# Reading a Nanobody Interface on a Rhodobacterales Thioesterase Domain

The surface this nanobody covers is a stretch of beta sheet with a loop at its edge. It belongs to a thioesterase domain-containing protein from Rhodobacterales.

Target: MSADKTGIAREFMDSIPQARALRLELLEVTDGAAVLRLPYDPEIVGDPETGVIHGGAVSTLMDSCCGTAVIAHPGNPGATATISLRIDYLRAAAPGQAVTARAECFHVTRSVAFVRATAHDDETGCPVAMATGTFTVEARQ

Starting nanobody: QLQLVESGGGLVQAGGSMRLSCAASRNVDLGVAGWHRQAPGKQRELVAKIVIRYLDYADSVKGRFTISRDNTKNTVYLQMNSLKVEDTAVYYCAAASADTLRSYWGQGTQVTVSS

Predicted complex (target, then binder):
Amino acid sequence: MSADKTGIAREFMDSIPQARALRLELLEVTDGAAVLRLPYDPEIVGDPETGVIHGGAVSTLMDSCCGTAVIAHPGNPGATATISLRIDYLRAAAPGQAVTARAECFHVTRSVAFVRATAHDDETGCPVAMATGTFTVEARQ
Amino acid sequence: QLQLVESGGGLVQAGGSMRLSCAASRNVDLGVAGWHRQAPGKQRELVAKIVIRYLDYADSVKGRFTISRDNTKNTVYLQMNSLKVEDTAVYYCAAASADTLRSYWGQGTQVTVSS
């Protein structure tokens, strides 16, 4: 467990305007994995009748979490960007609840990192969304 | 078939301690795991969750309850200290795998705190 991973993760998240706009919170970072939280905010509601948050906020949460997991990988990549991210939305997040994402970078080649993620609200046995994707891996200079 | 099995519930005096266990029936990486409880006539509520090493607790149990995980035994624990009568409920373990769309709930274990 390295304190340097936390600092790198915060710098990475600070470089993502959408993560800042949604006030995404870094909860945990380990070797090749990250946990981020999207706080509930009425301003990100997609359906005002139900209070359900917009799917774009969930996708931004998951994409940011996956990128953070790549930056935190023991292979120590210098920079990363999303190549592809497929998100399967399984249900609406409960209104009034934060959404938490867990991402893992489970494989790295010379130029590509492979990630998976889940998002959940307070129902730990029923994910809101799941994702798989690929990210660039750039050598440090 | 993966099953979650809770154990450790029962009757305890107020102020006492109890440890709940939630064992997975086979070796699998549970990406997100949590303990929930449902008191009679109330909605089920999240008590504690663990995501990798991140731990989160309901305000009503913070400082009294501790969630932990032993990956070598595929088991998630809830250590409950300073128990109160209002902690009386059926406690459920629930988890979702990071690799699949499957989610898992245990059968529940009764915790009764007597005054």

The target's strands mix greasy side chains (L27, V35, M130) with charged ones (E28, R37, R102, R116), and its loop runs from D122 to P127. Nanobody residues are numbered straight along the chain, without an antibody scheme.

Every structure and outcome below comes from computational prediction, and none is measured. Each variant is built on the current lead, initially the starting nanobody, and compared with it.

## G34H and V51S

Problem: The binder's G34 hydrogen-bonds through its backbone to target T124, and its V51 rests against target V35 and R102. Are G34H and V51S likely to make the binder stickier?

Solution: No, it is predicted to be far less sticky, with no reliable pose. Histidine may crowd the target loop, or serine may give up useful greasy contact.

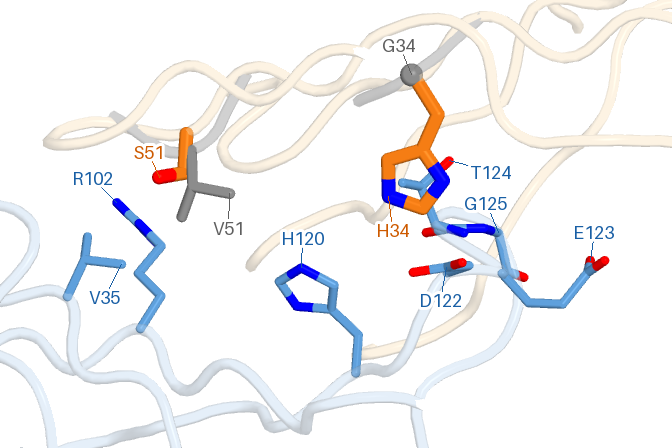
G34H and V51S laid onto the lead's pose, with old side chains gray, new ones orange and target residues, including V35, R102 and T124, blue. The close-ups each come from a single predicted structure, whose polar contacts are dashed; a bond that most other predictions lack is treated as absent in the text.

## V51F and A98L

Problem: V51F enlarges the valine beside target V35 and R102, while A98L replaces an alanine that only grazes target R102 and R116. True or false: variant and lead bind about equally?

Solution: False; predicted binding is worse. The placement is uncertain, so contacts cannot tell us which larger side chain is responsible.

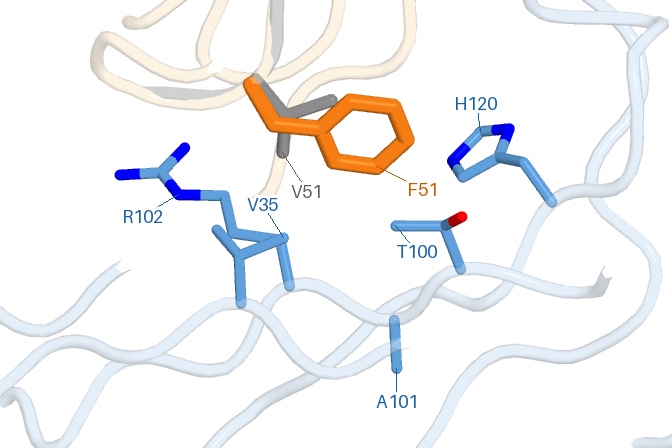
V51F beside target V35, T100, R102 and H120.

## G31D and R53D

Problem: The binder's G31 brushes target R102, and its R53 touches target M1 and forms a salt bridge with E28. Do G31D and R53D strengthen, weaken or preserve binding?

Solution: They weaken it greatly, by this prediction. No dependable structure emerges, but an aspartate at 53 would plausibly repel target E28.

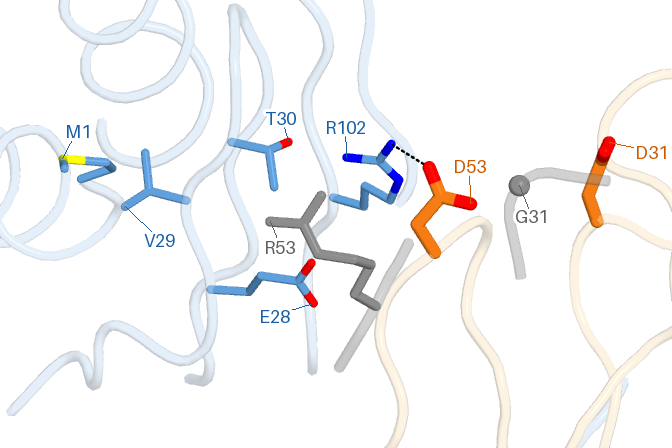
G31D and R53D with target M1, E28 and R102.

## V51F and S103V

Problem: The binder's V51 meets target V35 and R102, and its S103 hydrogen-bonds to the backbone of target G125. How do V51F and S103V affect the favourability of binding?

Solution: It is predicted to drop sharply, and the pose is unresolved. Valine has no hydroxyl to make serine's bond, and either mutation may add unwelcome bulk.

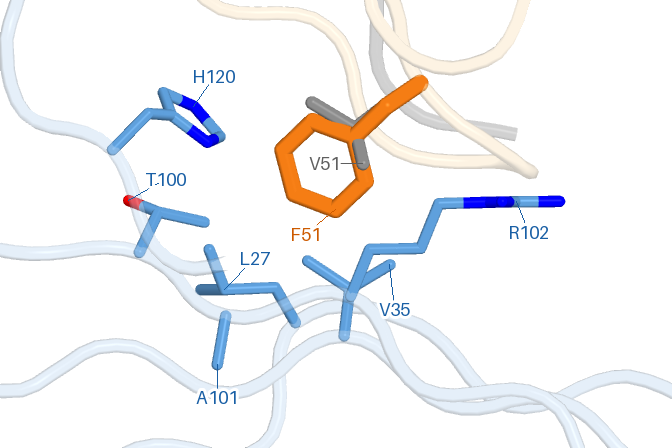
V51F laid onto the lead's pose, near target V35, R102 and H120.

## A94K and D99E

Problem: In CDR3, the backbone of A94 bonds to target T124, and D99 pairs with target R116. Should A94K and D99E make the binder stickier?

Solution: No, expect it to be much less sticky. There is no trustworthy pose to inspect. Glutamate keeps the negative charge, so the long lysine beside the target loop is the likelier suspect, though neither is tested alone.

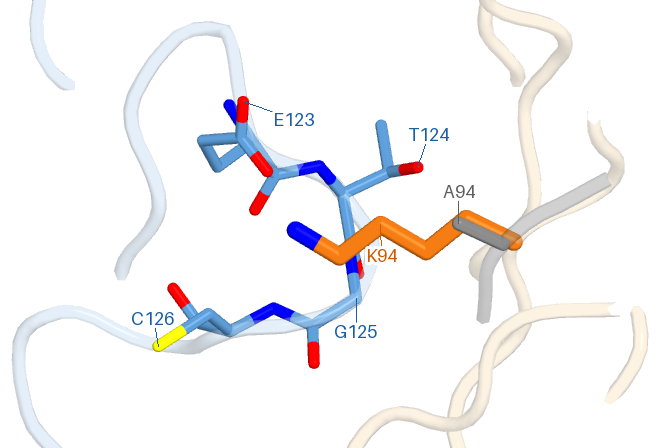
A94K laid onto the lead's pose, beside target E123 through C126.

## V32Y and I52L

Problem: The binder's V32 sits against target H120 and T124, and its I52 against target V35 and R102. True or false: V32Y with I52L leaves binding about the same?

Solution: False; modelled binding is far worse, with no convincing placement. Tyrosine may be too large, or leucine's different branching may fit the sheet poorly.

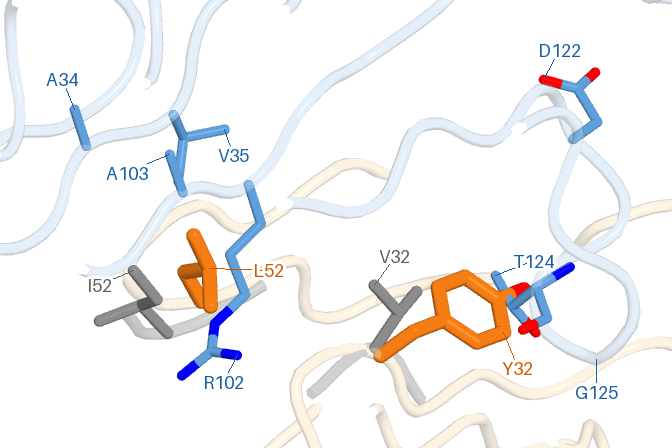
V32Y and I52L laid onto the lead's pose, near target V35, R102 and T124.

## V51L and S97A

Problem: V51L lengthens the side chain facing target V35 and R102, and S97A changes a serine with no consistent target contact. What is your best estimate of the effect on binding?

Solution: The computed estimate is much weaker binding. The pose is doubtful, and the contacts do not explain the loss. S97 might help shape CDR3.

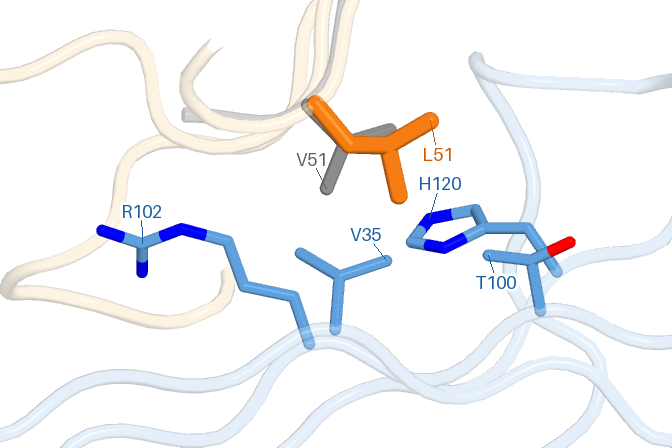
V51L among target V35, T100, R102 and H120.

## G31D

Problem: G31, in CDR1, makes only glancing contact with target R102. How does G31D alone affect the favourability of binding?

Solution: It goes down in the prediction, and no clear pose forms. An acid near an arginine looks attractive, but CDR1 may need glycine's small size or backbone freedom.

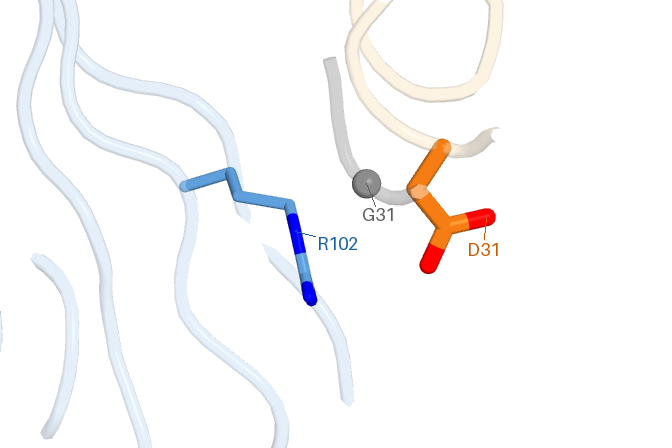
G31D near target R102.

## V51L and L101F

Problem: The binder's V51 touches target V35 and R102, and its L101 leans on target M130. Are V51L and L101F likely to make it stickier?

Solution: Yes, it is predicted to be stickier, and this variant becomes the current lead. L51 contacts target V35 and T100, while F101 keeps target M130 and reaches A131 and T132. Elsewhere, the binder's H36 gains contact with target T124 as its V32 and G34 lose theirs.

The broader ring plausibly helps by covering more surface, although the two mutations are not separated. Leucine at 51 is evidently tolerable in this pairing.

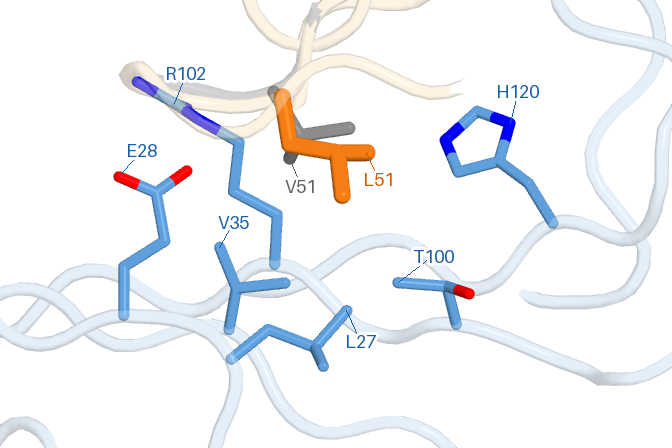
V51L with target V35, T100 and R102.

## Y54Q

Problem: The binder's Y54 lies against target L27 and E28, hydrogen-bonding to R37 and, through its own backbone, to E28. True or false: the Y54Q variant binds about as well as the current lead?

Solution: False; it is predicted to bind far worse and cannot be placed reliably. Glutamine can hydrogen-bond, but probably cannot replace the ring's flat surface and reach.

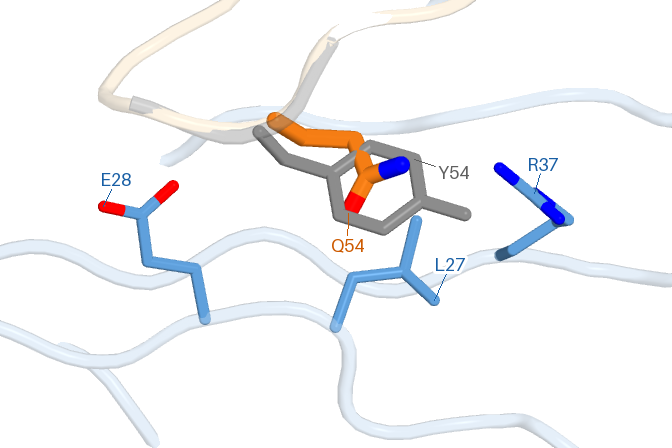
Y54Q beside target L27, E28 and R37.

## I52F and S103A

Problem: The binder's I52 nestles among target E28, A33, V35 and R102. Its S103 bonds to the backbone of target G125 and touches P127. Do I52F and S103A strengthen, weaken or preserve binding?

Solution: They weaken it severely, by this prediction, leaving the pose unsettled. Phenylalanine may overfill isoleucine's space, while alanine's share of the loss is unknown.

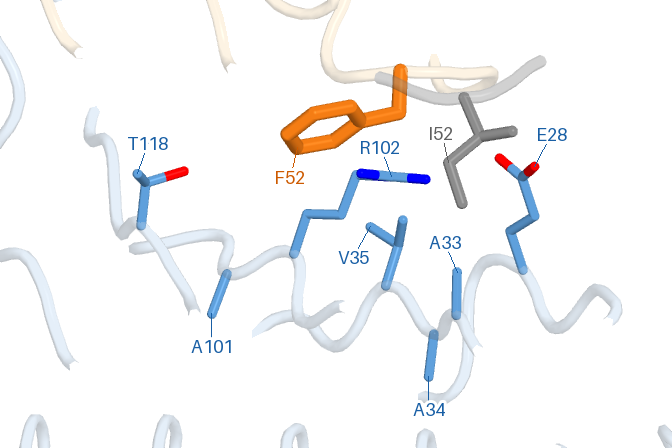
I52F among target E28, A33, V35 and R102.

## L51V and S103G

Problem: L51V shortens the side chain touching target V35 and T100, and S103G removes the one bonded to target G125. How does the favourability of binding respond?

Solution: It is computed to go up, and both mutations enter the current lead. V51 again meets target V35 and R102, and the binder's K49 regains hydrogen bonds to target T100 and H120. G103 only skims target G125 and P127.

The serine's bond is therefore dispensable here. Valine may seat CDR2 better, or glycine may let CDR3 relax against the loop.

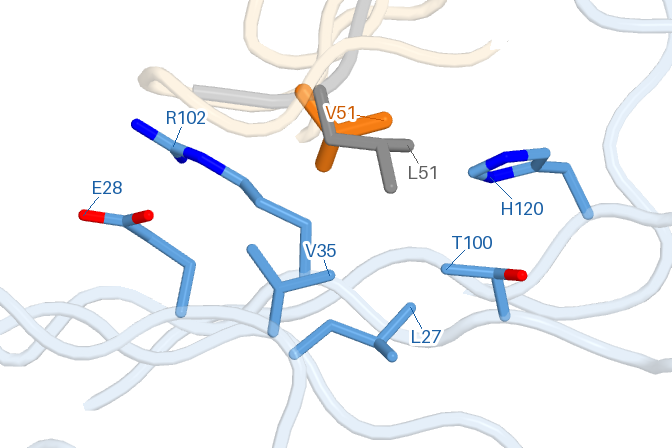
L51V beside target V35, T100, R102 and H120.

## A96F

Problem: A96, in CDR3, rests on target P127. Is A96F likely to make the binder stickier?

Solution: Yes, the prediction is a stickier binder, which becomes the current lead. F96 spreads across target T118, H120, P127 and M130, and forms a backbone-to-backbone hydrogen bond with T124. The binder's F101 also picks up target R116, though its K49 loses the bond to target H120.

This gain belongs to a single mutation. The ring probably fills space between sheet and loop that alanine leaves empty.

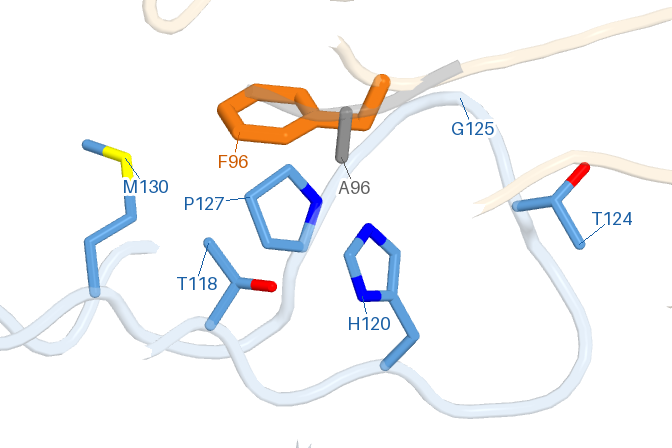
A96F among target T118, H120, T124, P127 and M130.

## K49T and A94T

Problem: The binder's K49 hydrogen-bonds to target T100, and its A94 backbone to target T124. True or false: K49T with A94T leaves binding about equal?

Solution: False; predicted binding is far worse, without a credible pose. Threonine may be too short at 49, or its branched side chain too wide at 94.

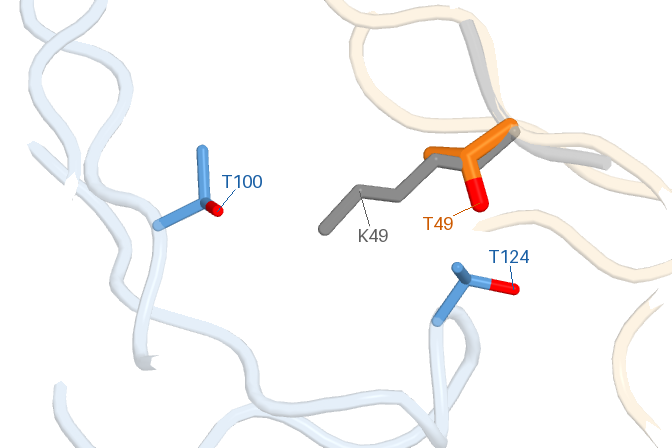
K49T with target T100 and T124.

## D29W and K49Q

Problem: The binder's D29 forms a salt bridge with target R102 but sits near the like-charged E104. Its K49 bonds to target T100. Would you estimate that D29W and K49Q strengthen, weaken or preserve binding?

Solution: They weaken it greatly, by the computed estimate. The geometry is uncertain, but tryptophan cannot keep the salt bridge, and glutamine lacks lysine's charge and reach.

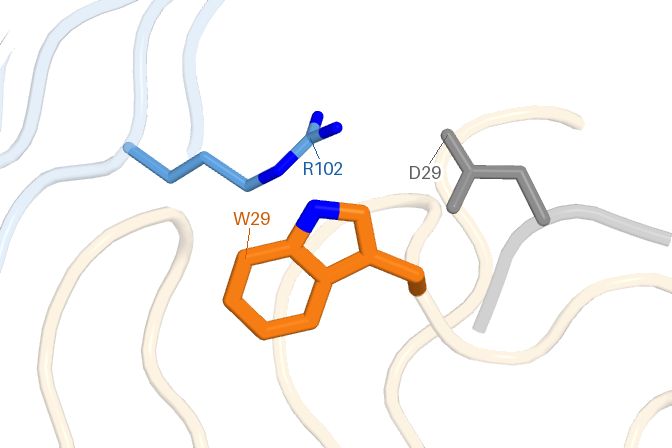
D29W laid onto the lead's pose, near target R102.

## D29E and V32H

Problem: The binder's D29 pairs with target R102, and its V32 touches target R102, H120 and T124. How do D29E and V32H affect the favourability of binding?

Solution: It is essentially unaffected in the prediction, so the current lead stays. E29 keeps the salt bridge without the close approach to target E104. H32 contacts target T100, R102 and H120 and hydrogen-bonds to T118. The cost of burying a polar ring may offset these apparent gains.

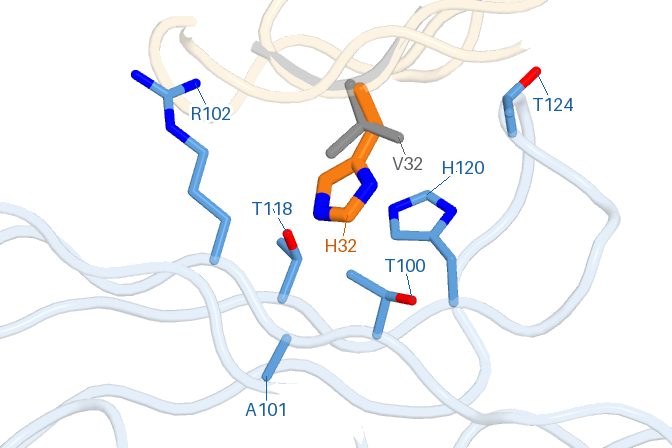
V32H among target T100, R102, T118 and H120.

## Y54E

Problem: The binder's Y54 lies on target L27 and hydrogen-bonds to target R37. Is Y54E likely to make the binder stickier?

Solution: No, it is predicted to be far less sticky, with no firm placement. Glutamate could in principle pair with target R37, but as with glutamine, losing the ring probably matters more.

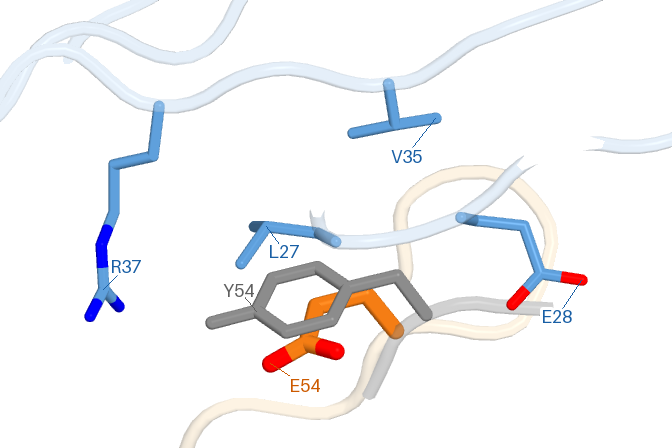
Y54E beside target L27, E28 and R37.

## V51F and R53D

Problem: The binder's V51 contacts target V35 and R102, and its R53 forms a salt bridge with target E28. True or false: V51F with R53D binds about as well as the current lead?

Solution: False; modelled binding is far worse. F51 adds contacts with target T100 and H120, but the binder's K49 loses its bond to that threonine, and D53 faces the like charge of target E28. Repulsion and crowding may both contribute, so touching more residues is no guarantee of a better fit.

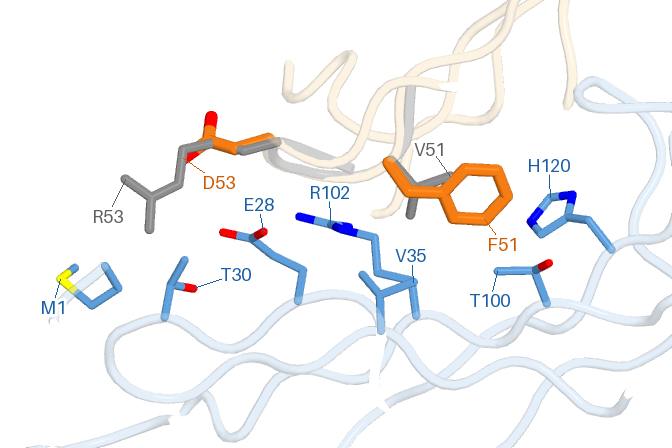
V51F and R53D with target E28, V35, T100, R102 and H120.

## The final design: A96F, L101F and S103G

The best design overall carries A96F, L101F and S103G, with valine back at 51. Its interface is modelled confidently, and it is predicted to bind far better than the start.

Final nanobody: QLQLVESGGGLVQAGGSMRLSCAASRNVDLGVAGWHRQAPGKQRELVAKIVIRYLDYADSVKGRFTISRDNTKNTVYLQMNSLKVEDTAVYYCAAFSADTFRGYWGQGTQVTVSS

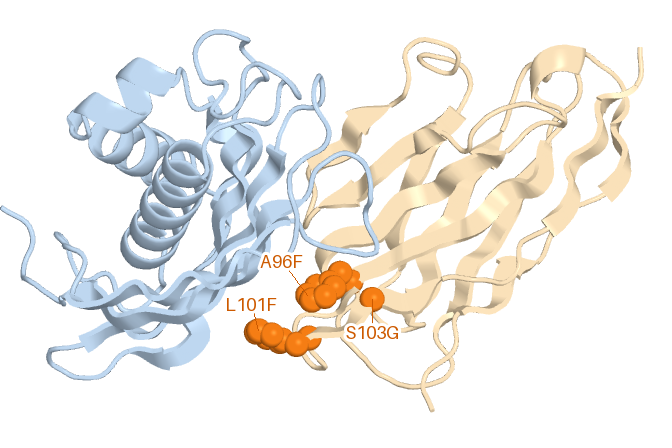
The whole final complex, with the target pale blue, the binder pale orange and the side chains that differ from the start as orange spheres.

## What this target wants

The predictions favour aromatic rings in CDR3. The clearest case is F96, spanning target T118, H120, P127 and M130. F101, against target R116 and M130, and the tiny G103 also belong to the favoured design, though each arrives with a second mutation.

In CDR2, they favour modest hydrophobic side chains at 51 and 52 over target V35 and R102. Around these, keep K49 for target T100, R53 for target E28, and Y54 for target L27 and R37. In CDR1, either acid at 29 can pair with target R102. The binder's small G34 and A94 offer backbone bonds to target T124, while its framework H36, L46 and W105 hold the same loop.

The predictions argue most directly against aspartate at binder position 31 and against trading the ring at 54 for glutamine or glutamate. On the evidence of paired mutations, they also discourage an acid at 53, phenylalanine at 51 or 52, shorter side chains at 49, and added bulk at 34 or 94.